# Nanobody variants against Trigger factor C-terminal domain-containing protein

Target sequence: MNDNQHTQVNIQATMITKAQLSSVGINLPDDQAQALIQHVEDTVNERISEEIVDSLDDAQLAELVALQGDDVPAEQVEAWIRERVPEYDEIIEDNVTIVLGELVENSEAIQQQ

Starting nanobody, numbered sequentially along the chain: QVQLVESGGGLVQAGGSLRLSCAASGSISSSTIIGWYRQAPGKQRELVAAIISSGFTEYGDFVKGRFTISRGNAKNTVYLQMNSLSVEDTAVYYCAANLLRALPGNQEYWGQGTQVTVSS

The predicted pose of the binder on its target:
């Protein structure tokens, strides 16, 4: 699902869901769940972006920056990244797992107080 | 969420200089690419300059050493120093961040743009 707001472009992706939060023991009202989901997605994306940028050399970084300026469709940029970062799917999966694991640990600590 | 605010545009004579500023509200990570892009009437948007906090910089070919992108110390501010301006540099200049929009859930932020007009 795409959100076409003028100040923000959302890429269709595997999203953190309320069901995923519930599956790790986090049950919140919808508005609180939405805020938490946004925070988790932001955190995951920061981690993923760092690993991808770190795996590219300067010439590849220059190409990536140029792709953004040419109004290239997101799926074409994704294909470009996958071709040069073969561990792309692993990077995503690992960082989602790490961030959700940290969230569970923090949730357990809070509830025990 | 990141909001980008450009400033520093305006009217300048050929051969002159302008300094554009882009201030980001919110936290910018070390992996964030912040760039300046421009679009002249009837042309496609093109890269002017980009910077990553690691120090990587990239410039459009037309820049030819005339522009310098830099980051302010301990600030979420990026500058574009534009020297030796010519009429061909007339365009709307946009600041943009998080250019890895292809990632799951990643978001792309653009400023509103600032007009640069170079007169002879």

All structures and binding outcomes were predicted by computation, not measured.

## The CDR3 loop

Round 1 tested N106D, and the predicted verdict was neutral. Binder N106 had only grazed target N45 and S49, and the aspartate, modelled in a different pose, found no lasting partner. The amide appeared to contribute little, and the starting design remained the incumbent.

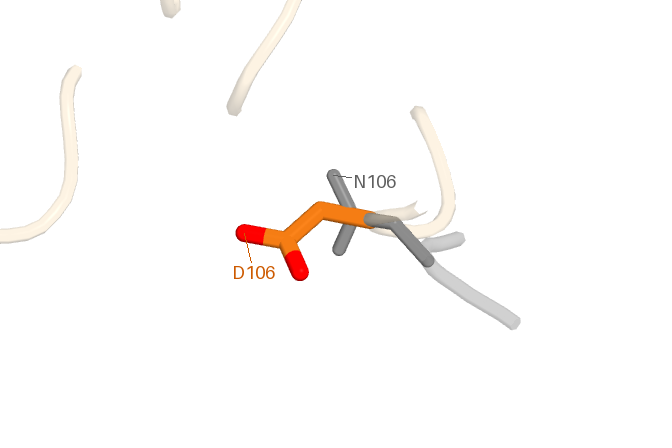
N106D, with the old binder overlaid on the new pose, the old side chain gray and the new one orange; target residues, blue elsewhere, are too distant to appear. Throughout, dashed lines are the polar contacts of just the one model drawn; a bond that most other predictions lack is treated as absent in the text.

In round 2, E108W was neutral as far as predicted binding went. The glutamate had brushed target Q68, whereas the larger indole lay against Q68 and G69. As the pose shifted, binder R45 gained a salt bridge to target D70, but binder Y37 lost its packing on target G69. Such exchanges may have cancelled out, and the change was not kept.

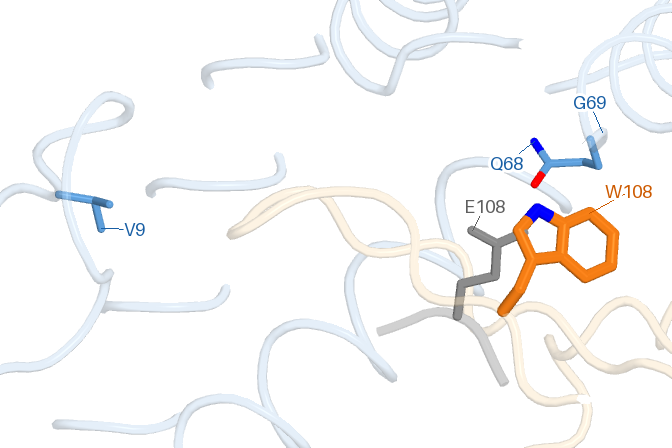
E108W beside target V9, Q68 and G69.

L99I, in round 3, was expected to leave the binder as potent as the incumbent. The leucine had rested on target Q68, while the equally hydrophobic isoleucine met target N45. Neither arrangement seemed preferred, and L99 stayed.

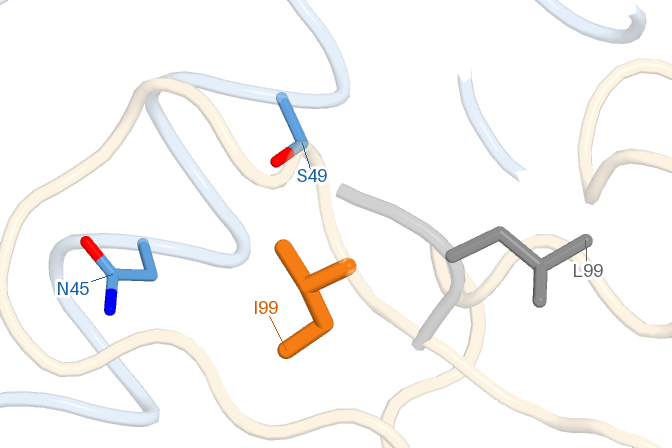
L99I with target N45 and S49, the old binder overlaid on the new pose.

The round 4 variant, R101E, was predicted to be a far weaker binder. The arginine had packed against target Q68 and hydrogen-bonded to the backbone of target V72. Glutamate cannot donate that bond, and its charge may have been repelled by this acidic target, although no reliable pose was obtained to confirm either explanation.

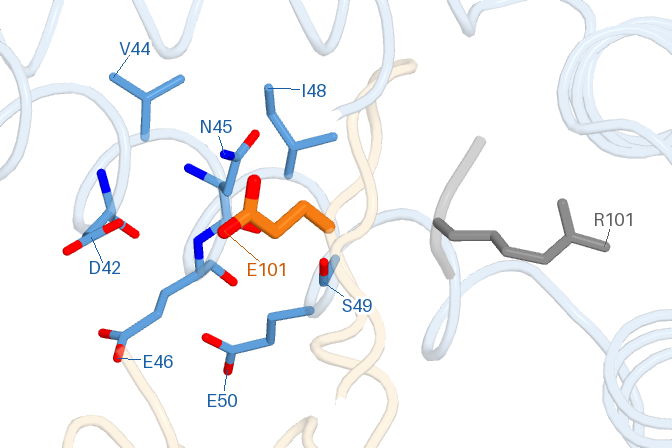
R101E laid onto the earlier pose, near target D42, N45, E46 and E50.

In round 5, L100D left the modelled hold on the target far looser. The leucine had sat against the helical target residues S49 and L64, and the variant could not be placed with confidence. Burying a carboxylate on this partly nonpolar surface was probably costly.

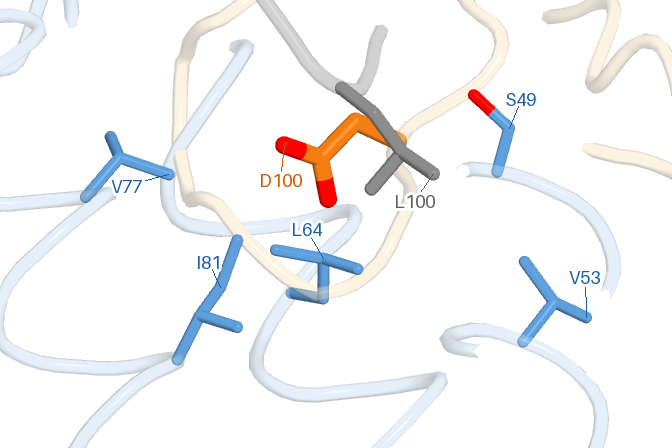
L100D laid onto the earlier pose, among target S49, V53, L64, V77 and I81.

## The CDR1 edge

The predicted binding outlook for S31E, in round 6, was neutral. The serine had contacted target E50, but the glutamate held no consistent contact. In the shifted pose, binder F56 gained target A59 and lost target L61, among other exchanges that seemed to balance. The incumbent stood.

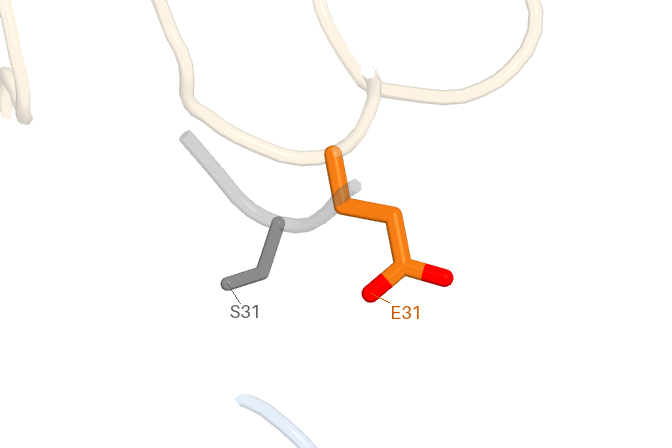
S31E, with the old binder overlaid on the new pose and no target residue near enough to draw.

Round 7 assessed S31A and returned a predicted gain. Alanine also gave up target E50, while the pose moved so that binder I33 packed against target L64 and Q68, and binder L100 against target I81. Because glutamate had lost E50 without benefit, the gain more plausibly came from the small side chain allowing better seating elsewhere. S31A was carried forward.

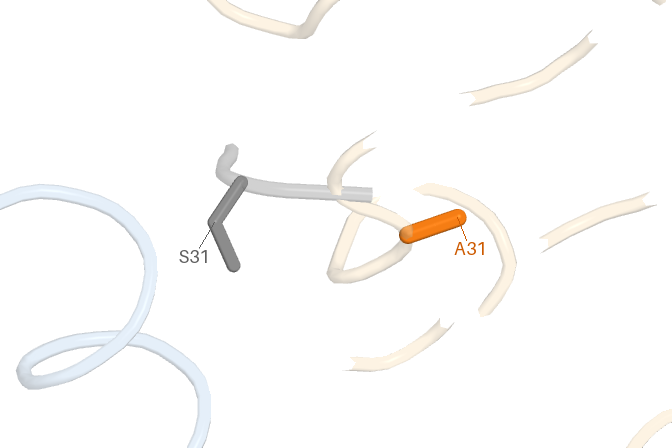
S31A, with the old binder overlaid on the new pose and no target residue in range.

## The CDR3 base and CDR2

For computed binding, A96S in round 8 was neutral against the new incumbent. The backbone of binder A96 had hydrogen-bonded to target Q68, whereas the serine made no persistent contact. A new bond from binder R101 to the backbone of target L67 may have compensated in the shifted pose. Alanine was retained.

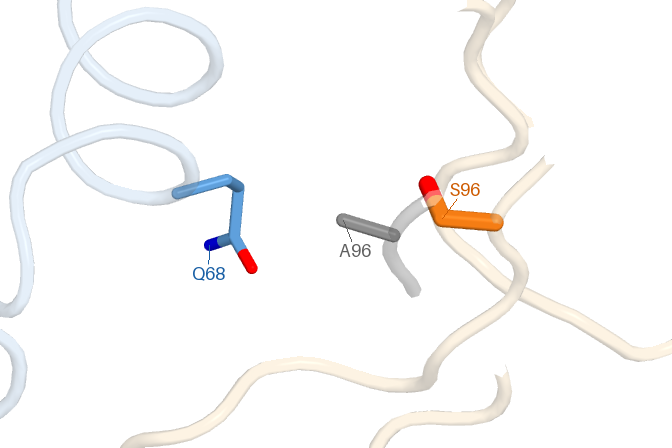
A96S beside target Q68.

In round 9, E108H was predicted to render the binder no more or less potent. Packing against target Q68 gave way to glancing contacts with Q68, D70 and V72. Removing a negative charge beside this acidic loop brought no evident advantage, and the change was dropped.

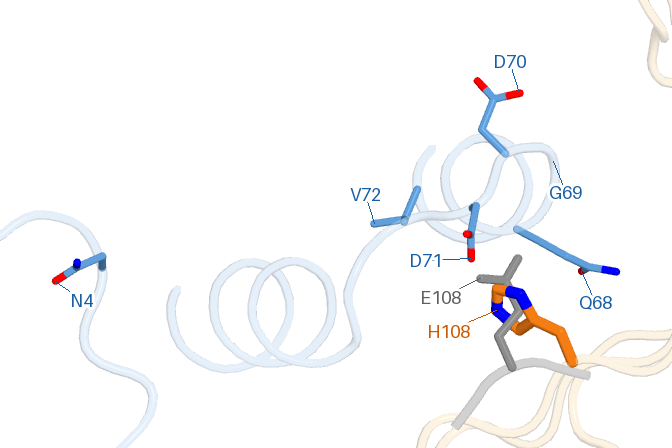
E108H near target Q68, G69, D70, D71 and V72.

As a variant of the incumbent, S54Y in round 10 was a weaker predicted binder. The serine had skimmed target V53 and L61, and the tyrosine packed against V53. However, the pose shifted, separating binder I33 from target L64, and binder L47 and A50 from target V65. The bulky ring apparently cost more hydrophobic packing than it and new CDR1 contacts restored.

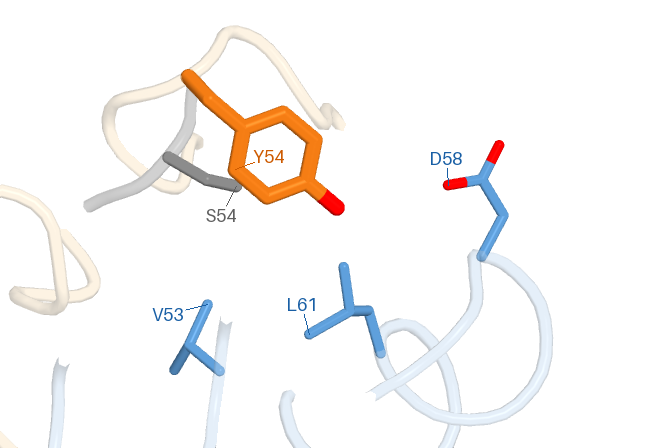
S54Y with target V53, D58 and L61.

## The CDR3 tip and flanks

L100Q, in round 11, left the predicted grip far looser. Binder L100 had packed against target S49, I52 and I81, with a backbone hydrogen bond to S49, and the variant yielded no dependable pose. Since uncharged glutamine fared badly, as aspartate had, the likely problem in both was the loss of a hydrophobic side chain.

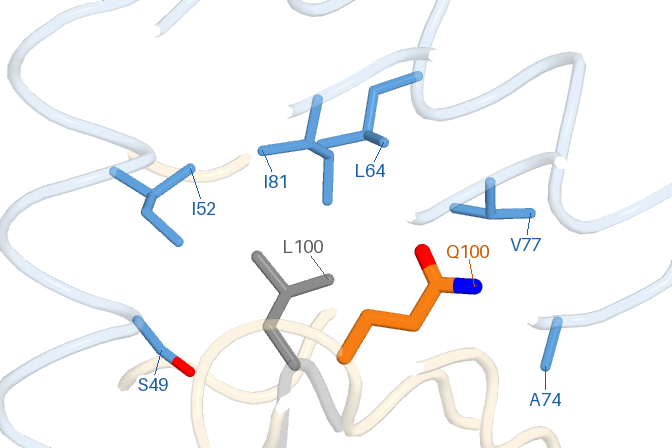
L100Q laid onto the earlier pose, among target S49, I52, L64 and I81.

For P104G, in round 12, the computed binding outlook was positive. The proline had leaned on target A13. Glycine kept no stable contact, but the pose shifted and neighbouring binder L103 gained packing against target E41 and V44. Removing the rigid ring may have let the loop settle against that helix. The incumbent became S31A+P104G.

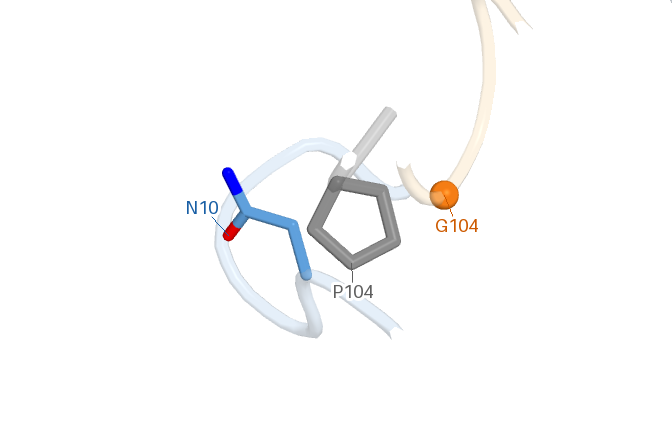
P104G near target N10, the old binder overlaid on the new pose.

Round 13 tested E108H in this new background, and the predicted verdict was again neutral. The glutamate had lightly touched target Q68, G69 and D70, and the histidine only grazed Q68 and D71. Neither seemed engaged enough to matter, so E108 stayed.

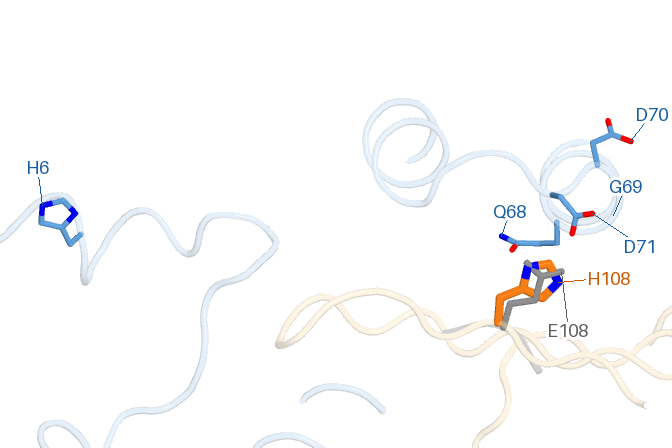
E108H near target H6, Q68, G69, D70 and D71.

In round 14, N98L was beneficial for predicted binding. The asparagine had packed against target Q68, yet the leucine scarcely reached L64 and Q68, so its own contacts did not explain the gain. Elsewhere, binder T32 gained a hydrogen bond to target S49, and binder Y37 bonded to target Q68 and the V65 backbone. These may have outweighed the lost salt bridge from binder R45 to target D70 and the lost packing of binder F56 on target A62. N98L joined the incumbent.

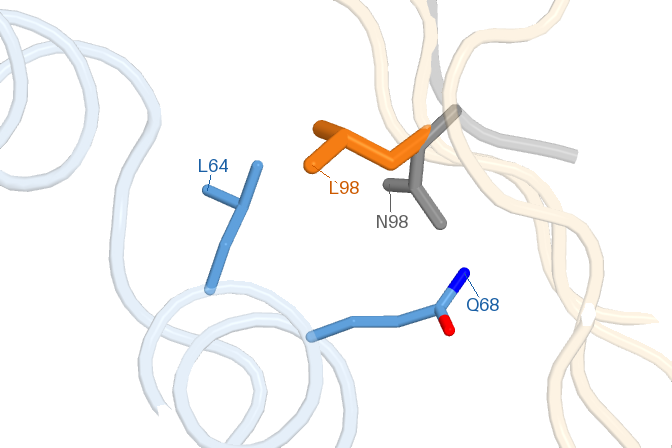
N98L beside target L64 and Q68.

E108K, in round 15, was expected to leave potency unchanged. The glutamate had lain near the like charge of target D71. Lysine removed that pairing, packed against target Q68 and hydrogen-bonded to the backbones of L67 and V72. However, binder N106 lost target A74 and binder W110 lost its bond to target D71, possibly offsetting the better local chemistry. The change was not adopted.

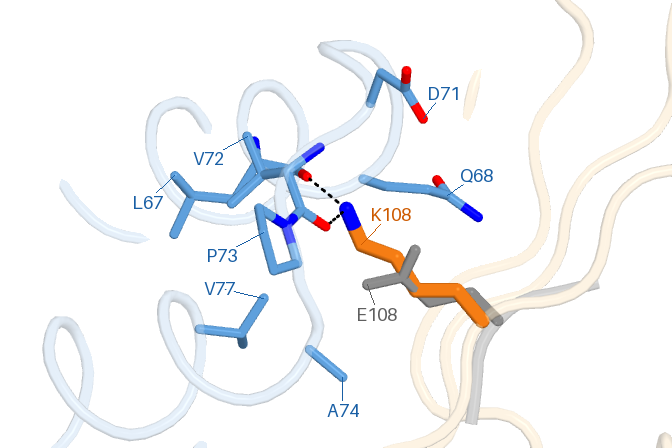
E108K with target L67, Q68, D71, V72 and A74.

## The CDR2 face

The round 16 variant, A50F, was modelled as a far weaker binder than the incumbent. Alanine had fitted against target V65, and phenylalanine reached both A62 and V65. The pose shifted, however, and despite some new contacts, binder T32 lost its bond to target S49 and binder I33 left target L64 and Q68. The ring was probably too large for this closely fitted site.

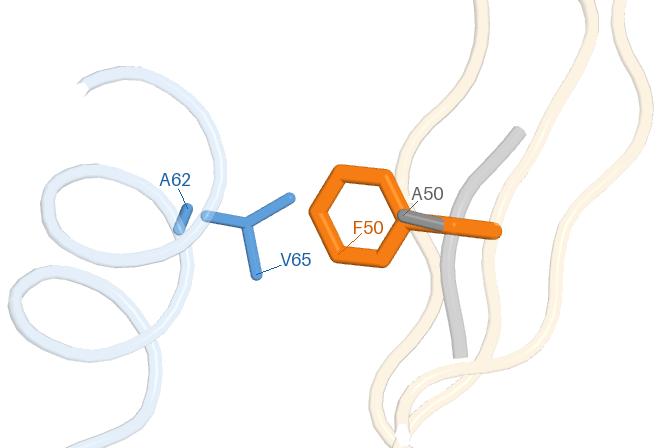
A50F beside target A62 and V65.

In round 17, F56Y left the predicted hold as it was. Both rings packed against target D58 and L61, suggesting that the added hydroxyl was tolerated but offered nothing. F56 was retained.

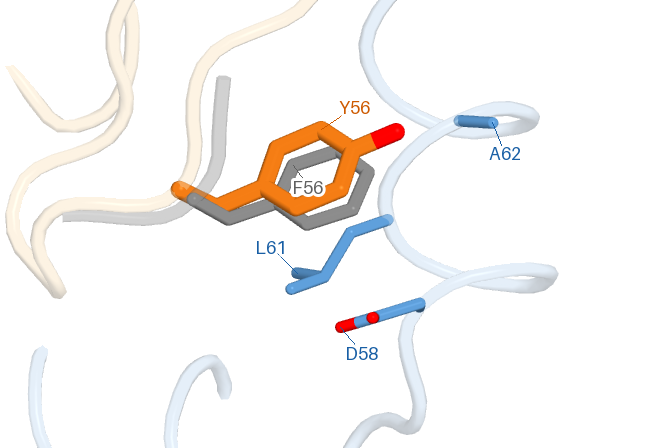
F56Y with target D58, L61 and A62.

## The whole interface

The best design was S31A+N98L+P104G. It ranked far above the start in predicted binding, and its interface was modelled with confidence.

Final sequence: QVQLVESGGGLVQAGGSLRLSCAASGSISSATIIGWYRQAPGKQRELVAAIISSGFTEYGDFVKGRFTISRGNAKNTVYLQMNSLSVEDTAVYYCAALLLRALGGNQEYWGQGTQVTVSS

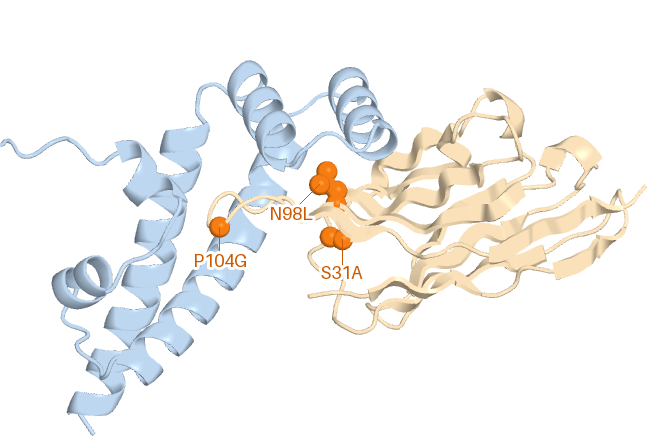
The final complex, with the target pale blue, the binder pale orange and the side chains that differ from the start as orange spheres.

The predictions favored a CDR3 that brought hydrophobic side chains to the target's helices. In the final model, binder L100 met target I81, binder A102 met target I48 and I92, and binder L103 lay across target T14, I16, E41, V44 and N45. Leucine was strongly preferred to aspartate or glutamine at position 100. Arginine was likewise preferred to glutamate at position 101, where it ultimately formed a salt bridge with target D42.

A second patch placed binder I33, L47, A50, I52 and F56 along the target helix bearing L61, L64 and V65, supported by hydrogen bonds from binder Y37 and A96 to target Q68 and from binder T32 to target S49. Here the predictions favored small residues at binder positions 50 and 54 and accepted either phenylalanine or tyrosine at 56.

Alanine at binder position 31, leucine at 98 and glycine at 104 were also favored, apparently for helping other residues make contact, while no replacement tried at 108 made a clear difference. The changes to avoid, by these predictions, were a polar side chain at 100, a negative charge at 101 and aromatic bulk at 50 or 54.